# Side-chain replacements in a minibinder against an ArsR family regulator

The site on this bacterial ArsR family transcriptional regulator posed a mixed chemical problem: a largely helical surface rich in phenylalanine, leucine and cysteine, interspersed with polar and charged groups.

Target sequence: MNDFSQQFHAISDEKRQQILAHLEEKPRCVNEIVDLFQLSQSAVSKHLSVLKNAGLVEGNRSGQNVIYSLNHETLRCCCREFFQKFQCCNKLFSGKRSETL

Starting minibinder, 93 residues: SREELREMIKEFVKDFGNKADFLRAFRFFLRFLLRSGDPEFVDAFFDNPEFIELLLEEFGDSEDEEVLREVKLLREEFERLKRRYRRRRRRRH

This is the structural model for those sequences.
Amino acid sequence: MNDFSQQFHAISDEKRQQILAHLEEKPRCVNEIVDLFQLSQSAVSKHLSVLKNAGLVEGNRSGQNVIYSLNHETLRCCCREFFQKFQCCNKLFSGKRSETL
Amino acid sequence: SREELREMIKEFVKDFGNKADFLRAFRFFLRFLLRSGDPEFVDAFFDNPEFIELLLEEFGDSEDEEVLREVKLLREEFERLKRRYRRRRRRRH
């Protein structure tokens, strides 16, 4: 549960959810993210570090800039794992997979 | 059973230590599920509202004002998403 717990806590912060929502629209450099939130660059970098360590975003160097993008597959898998942890979700797979504990 | 589900919800939240953060994350994932989830999983989730109703019951008697606020926000968001889901499903070709 450590990897999922890290991802869950990374998503539970309101500012990090807003960062993720903006990255859903398009990849963005650090300065664009800083402008959106009126936070210091160091505060934004700390939020991005938490998201990156959880595997939810990727930073790619483009010249002197770092471009951050959503890891869509990681987020999709995290969402699926979140709901699968509740046994009630077995009803959500009506006839498509066996009930296993 | 509904009682087993309640116990699992309580244990899961205790592991994370913050009920309000859990409800905020749940609301985030619920919105993401409708936009980007597998169609079959989305259909199964919205056709079985008992899970959300149990969640709202489990947190609805909290003494924490922040938790009660997040319960209200989750209920409102789920009702909104449920109506959008039903309209989209009727338009399916």

Binding was never measured; all structures and outcomes here are computational predictions. In each step, a script made replacements in the template, the best binder design so far.

## 1. Phe12Ile/Phe16Asp/Ser36Ala

Phe12Ile/Phe16Asp/Ser36Ala left predicted stability about the same, and the template was retained. Binder position 12 lost contact with target Lys85 and Phe86, and position 16 with target Phe8. The binder shifted, and its Ala36 formed a backbone hydrogen bond with target Arg76, which may have helped offset the lost aromatic packing.

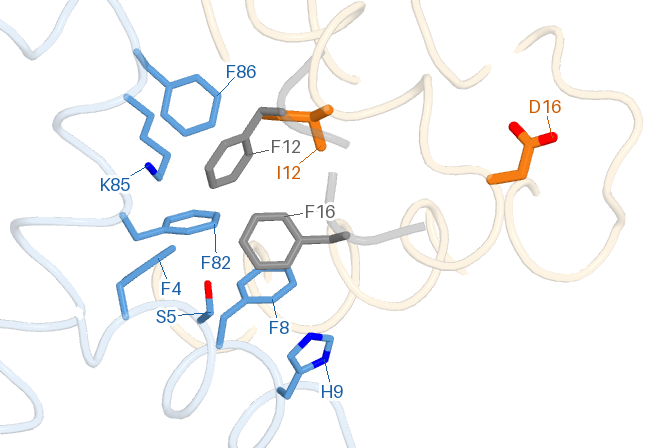
Phe12Ile/Phe16Asp, with old side chains in gray, new ones in orange and target residues, including Phe8, Lys85 and Phe86, in blue. These views use one predicted model apiece and draw its polar contacts as dashes; the text counts only contacts that most of the models share.

## 2. Phe28His/Phe45Leu/Asn48Gln

Phe28His/Phe45Leu/Asn48Gln was predicted to destabilize the complex and was discarded. Binder Phe28 had rested against target Ile11, Gln17, Leu20 and Leu75, and binder Phe45 against target Phe83. The variant could not be placed reliably. Polar histidine may have suited its mostly aliphatic surroundings poorly, but its effect was not isolated.

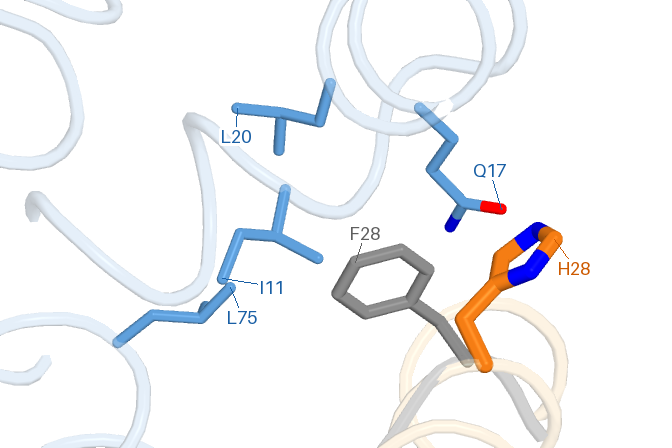
Phe28His overlaid on the template's pose, near target Ile11, Gln17, Leu20 and Leu75.

## 3. Phe28Lys/Ala44Gly/Phe51Leu

A large destabilization was predicted for Phe28Lys/Ala44Gly/Phe51Leu, so the template stood. The binding geometry was again uncertain. Possible causes included a charge beside target Ile11 and Leu20, a helix loosened by glycine, and loss of the binder's Phe51 ring against target Phe86.

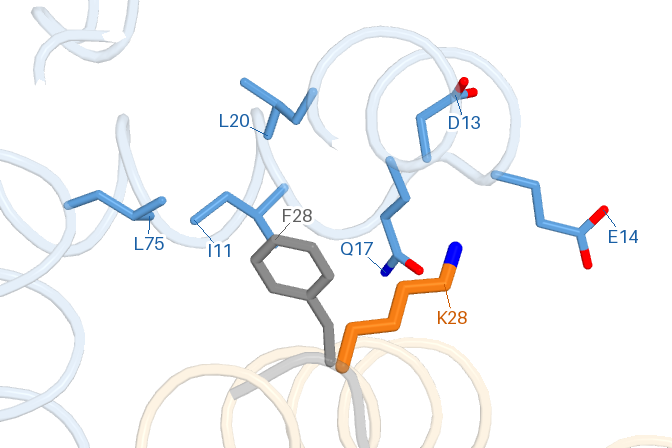
Phe28Lys overlaid on the template's pose, near target Ile11, Glu14, Leu20 and Leu75.

## 4. Leu5Gln/Arg24Ser

Leu5Gln/Arg24Ser was predicted to stabilize the complex and became the template. Binder Leu5 had made no lasting contact, whereas Gln5 reached target Gln87 and Cys88, hydrogen-bonding to the latter's backbone. Binder Ser24 gave up arginine's contact with target Glu14 but added a hydrogen bond to target Gln17. Either new polar interaction could have contributed.

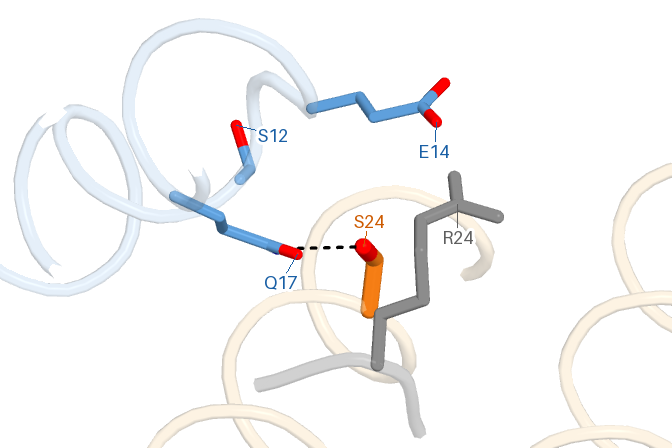
Arg24Ser beside target Ser12, Glu14 and Gln17.

## 5. Phe28Asn

Phe28Asn was predicted to destabilize the complex and was not kept. In a shifted pose, the asparagine hydrogen-bonded with target Ser12 and Gln17 but lacked the ring's contacts with target Ile11 and Leu20. Hydrogen bonds apparently could not substitute for nonpolar packing here, consistent with the histidine and lysine variants.

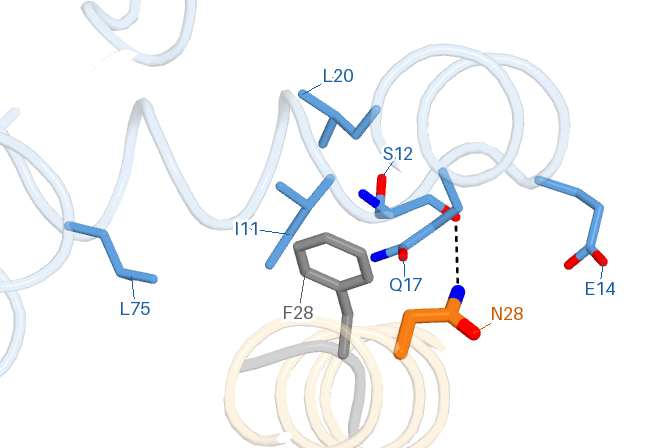
Phe28Asn among target Ile11, Ser12, Gln17 and Leu20.

## 6. Ala25Val

Ala25Val stabilized the predicted complex and was carried forward. Both side chains touched target Ile11 and Ser12, but valine reached target Phe82 instead of Phe8. The binder also moved, bringing its Phe16 against target Phe82 and its Phe28 back to target Leu75. The added methyl groups probably filled space that alanine had left open.

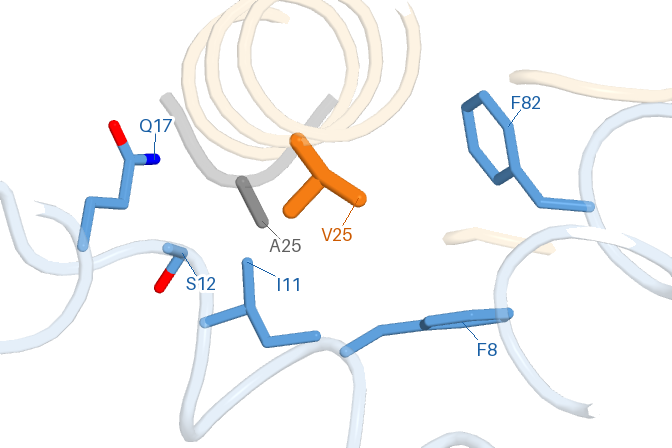
Ala25Val with target Phe8, Ile11, Ser12 and Phe82.

## 7. Pro49Ala

Pro49Ala gave a predicted stabilization and entered the template. Neither residue engaged the target consistently, so direct contacts did not explain the gain. Alanine, which has the backbone amide hydrogen that proline lacks, may have better suited the binder's third helix.

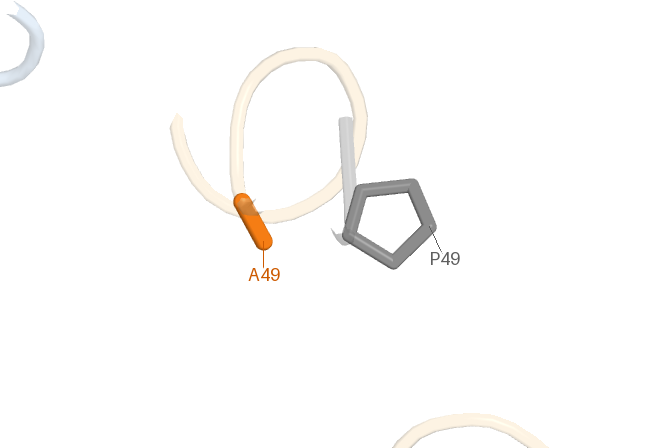
Pro49Ala, with no target residue close enough to draw.

## 8. Val25Ala

The reversion Val25Ala was predicted to destabilize the complex, and valine stayed. Alanine lost target Phe82 and only grazed target Ile11, Ser12 and Gln17, supporting the inference that this position benefited from extra nonpolar volume.

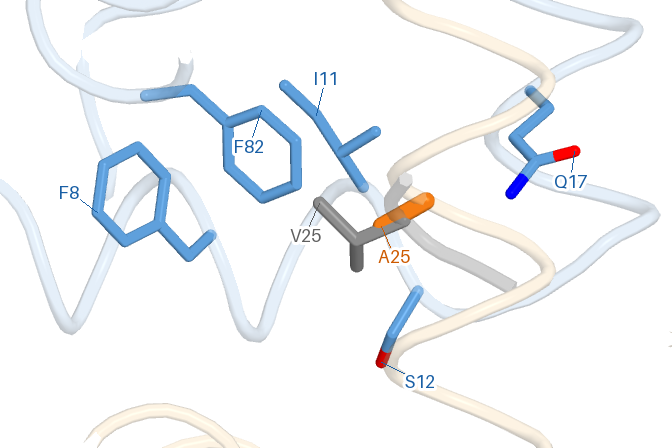
Val25Ala with target Ile11, Ser12, Gln17 and Phe82.

## 9. Met8Asn/Ala44Asn/Glu79Ala

Met8Asn/Ala44Asn/Glu79Ala was predicted to stabilize the complex, and all three replacements were adopted. Binder Met8 had only brushed target Lys85; Asn8 hydrogen-bonded to the backbone of target Lys85 and Gln87 and lay against target Phe86. Binder position 44 still touched target Leu92, while position 79 remained outside the interface. An amide pairing with exposed backbone was a plausible cause, though untested alone.

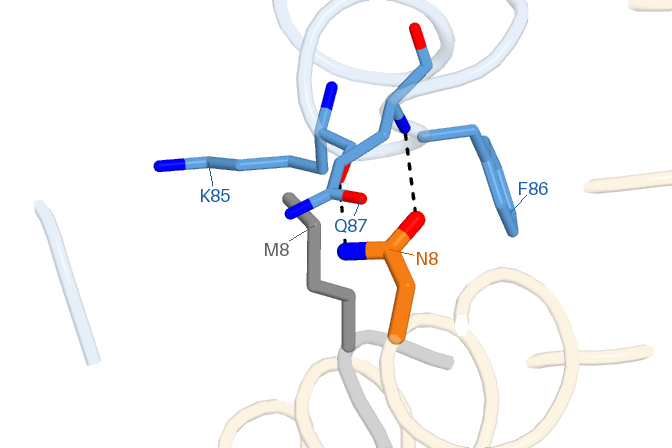
Met8Asn beside target Lys85, Phe86 and Gln87.

## 10. Leu34Val/Phe41Val/Lys72Arg

With Leu34Val/Phe41Val/Lys72Arg, the complex was predicted to be more stable, giving a new template. Binder Phe41 had by then settled against target Leu92, Phe93 and Leu101; valine kept the latter two and exchanged Leu92 for Lys96. Binder positions 34 and 72 had no persistent target partners. A smaller side chain may have fitted this target loop better, but the effects were not separated.

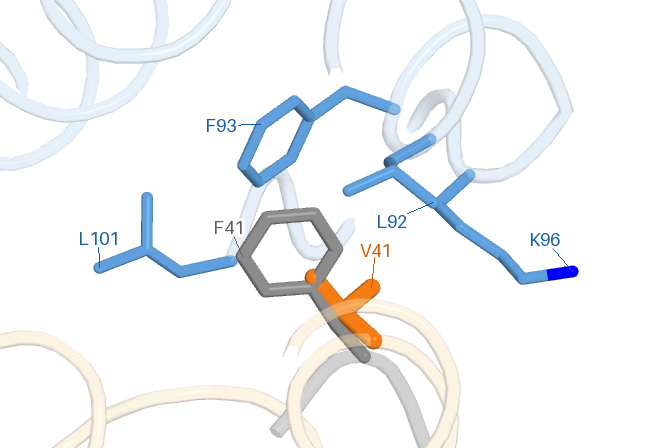
Phe41Val with target Leu92, Phe93, Lys96 and Leu101.

## 11. Ser36Thr

Ser36Thr was predicted to be neutral and was not adopted. Serine's marginal contact with target Glu24 disappeared, suggesting that it had contributed little.

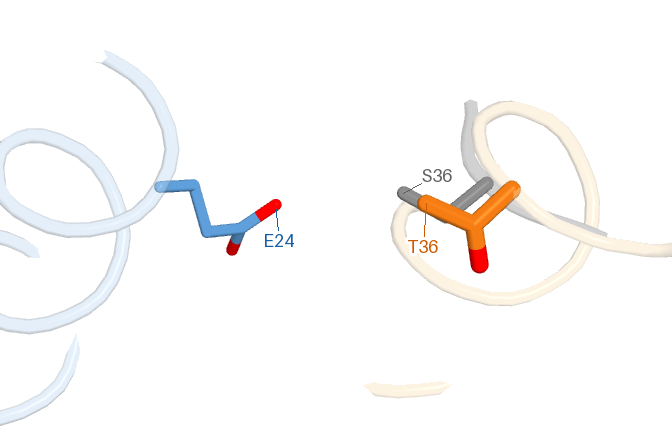
Ser36Thr near target Glu24.

## 12. Phe26Met

Predicted stability hardly changed with Phe26Met, so the template kept phenylalanine. Methionine met the same target residues, Phe82, Phe83 and Phe86. A flexible nonpolar chain could apparently stand in for the ring against this aromatic cluster.

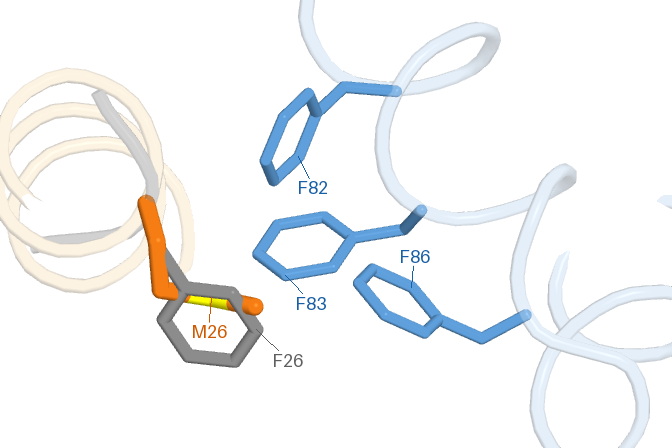
Phe26Met against target Phe82, Phe83 and Phe86.

## 13. Glu3Ala

Glu3Ala had no appreciable predicted effect and was set aside. Neither side chain, near the start of the binder's first helix, maintained contact with the target.

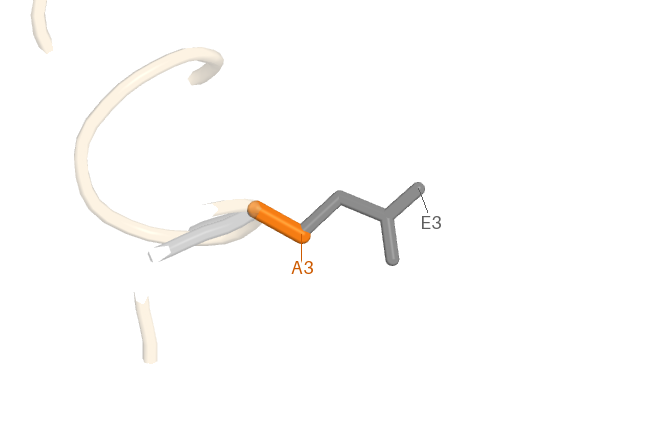
Glu3Ala, with no target residue within drawing range.

## 14. Phe26Met/Leu55Ala

Phe26Met/Leu55Ala was predicted neither to stabilize nor to destabilize the complex, leaving the template unchanged. Binder Met26 retained target Phe82 and Phe86 but not Phe83, binder Ala55 fell short of target Phe86, and binder Asn8 lost its bonds to the target backbone. New aromatic contacts from binder Phe12, Phe16 and Phe51 may have compensated.

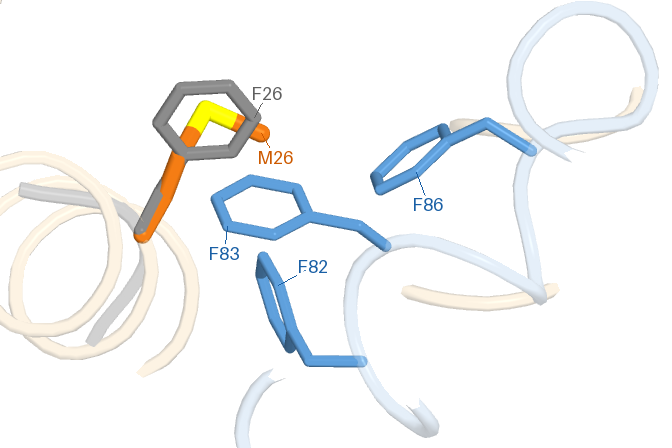
Phe26Met with target Phe82, Phe83 and Phe86.

## 15. Asp21Thr/Leu33Ala/Val41Ile

Asp21Thr/Leu33Ala/Val41Ile was predicted to destabilize the complex strongly and was rejected. Binder position 21 still met target Ser12. However, binder Leu33 had leaned on target Phe83 and Leu101, whereas alanine only skimmed target Cys79 and Phe83. The pose shifted, and binder position 41 left target Phe93, Lys96 and Leu101 for Phe83. Losing hold of the target's C-terminal loop was a possible cause, attributable to no single replacement.

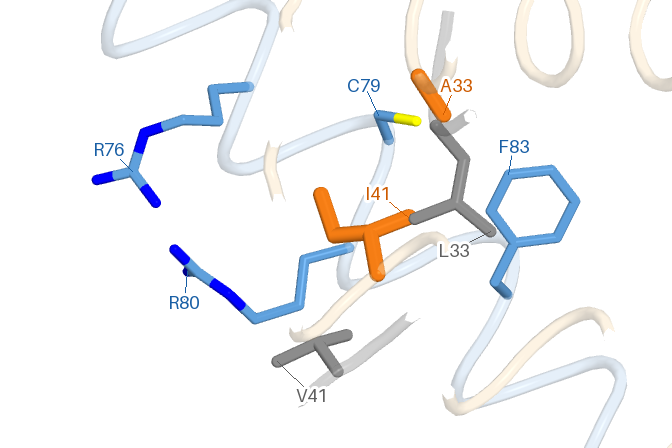
Leu33Ala/Val41Ile near target Arg76, Cys79, Arg80 and Phe83, with the template overlaid on the new pose.

## 16. Phe12Val/Asn44Pro

Phe12Val/Asn44Pro roughly matched the template in predicted stability and was not kept. Binder Val12 held target Lys85 and Phe86 but lost Phe82, which binder Phe16 picked up. Binder Pro44 sat more closely against target Leu92 than asparagine had. These gains and losses may have balanced.

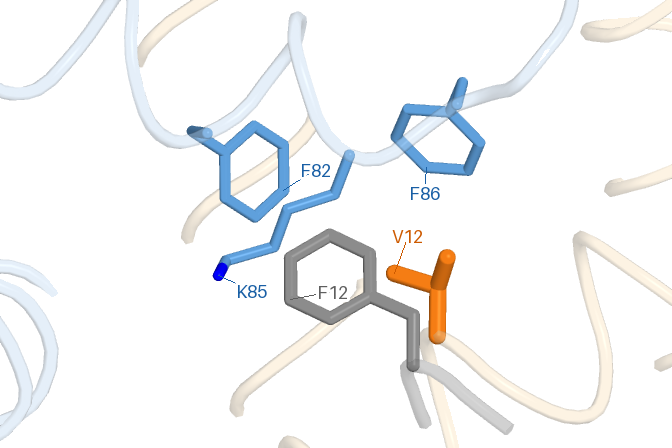
Phe12Val beside target Phe82, Lys85 and Phe86.

## 17. Phe12Ile/Val41His/Asn44Phe

Phe12Ile/Val41His/Asn44Phe severely destabilized the modelled complex and was dropped. Binder Ile12 kept the same partners as valine in step 16, and binder Phe44 met target Cys89 and Leu92. Binder His41 lost target Phe93 and Lys96 and scarcely reached target Leu92 and Leu101. Because smaller residues at position 12 had been tolerated, the polar histidine or the bulky Phe44 seemed the likelier cause.

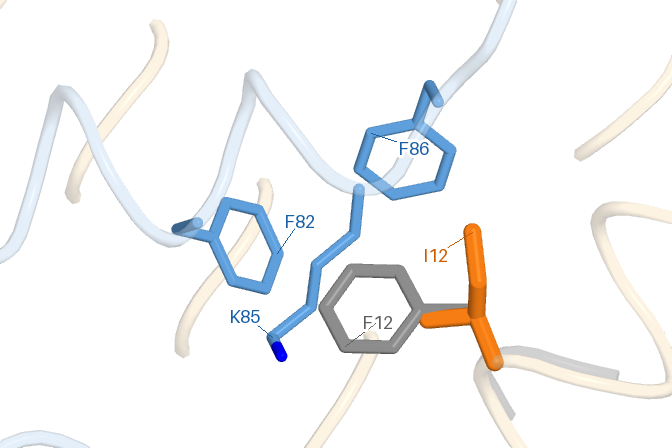
Phe12Ile beside target Phe82, Lys85 and Phe86.

## 18. Glu11Arg

Glu11Arg left predicted stability essentially unchanged and was not adopted. Neither residue formed a lasting target contact, which probably explained why reversing the charge mattered little.

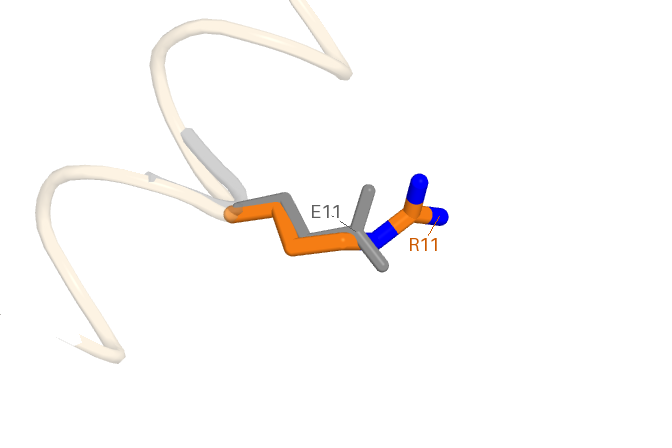
Glu11Arg, with no target residue near enough to show.

## The resulting design

The best design came from step 10 and carried Leu5Gln/Met8Asn/Arg24Ser/Ala25Val/Leu34Val/Phe41Val/Ala44Asn/Pro49Ala/Lys72Arg/Glu79Ala. Its complex was predicted to be far more stable than the starting one, with a confidently modelled interface.

Final sequence: SREEQRENIKEFVKDFGNKADFLSVFRFFLRFLVRSGDPEVVDNFFDNAEFIELLLEEFGDSEDEEVLREVRLLREEFARLKRRYRRRRRRRH

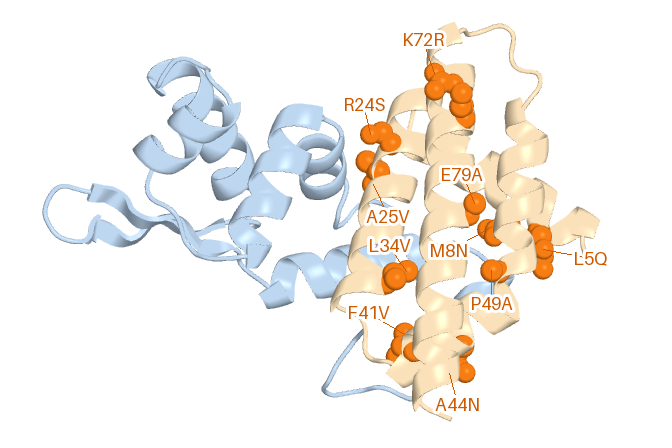
The final complex, with the target in pale blue, the binder in pale orange and side chains differing from the start as orange spheres.

## What the predictions favored

The predictions favored a nonpolar face on the binder's second helix. Its Phe28 covered target Ile11, Leu20 and Leu75, and its Val25, preferred over alanine, bridged target Ile11 and Phe82. Binder position 26 accepted phenylalanine or methionine against target Phe82, Phe83 and Phe86. Binder Phe22, Phe29 and Phe32 extended this face, and binder Arg35 formed a salt bridge with target Glu24, though none of these was varied.

Around that core, favored designs carried short polar side chains: binder Ser24 for target Gln17, and binder Asn8 for the backbone of target Lys85 and Gln87. The binder's nonpolar Leu33 and Val41 held the target's C-terminal loop. These preferences were less certain because they came from combined replacements.

The predictions argued against polar or charged residues at binder position 28, alanine at 25 and proline at 49, and, more tentatively, against combinations that pulled positions 33 and 41 away from the target loop.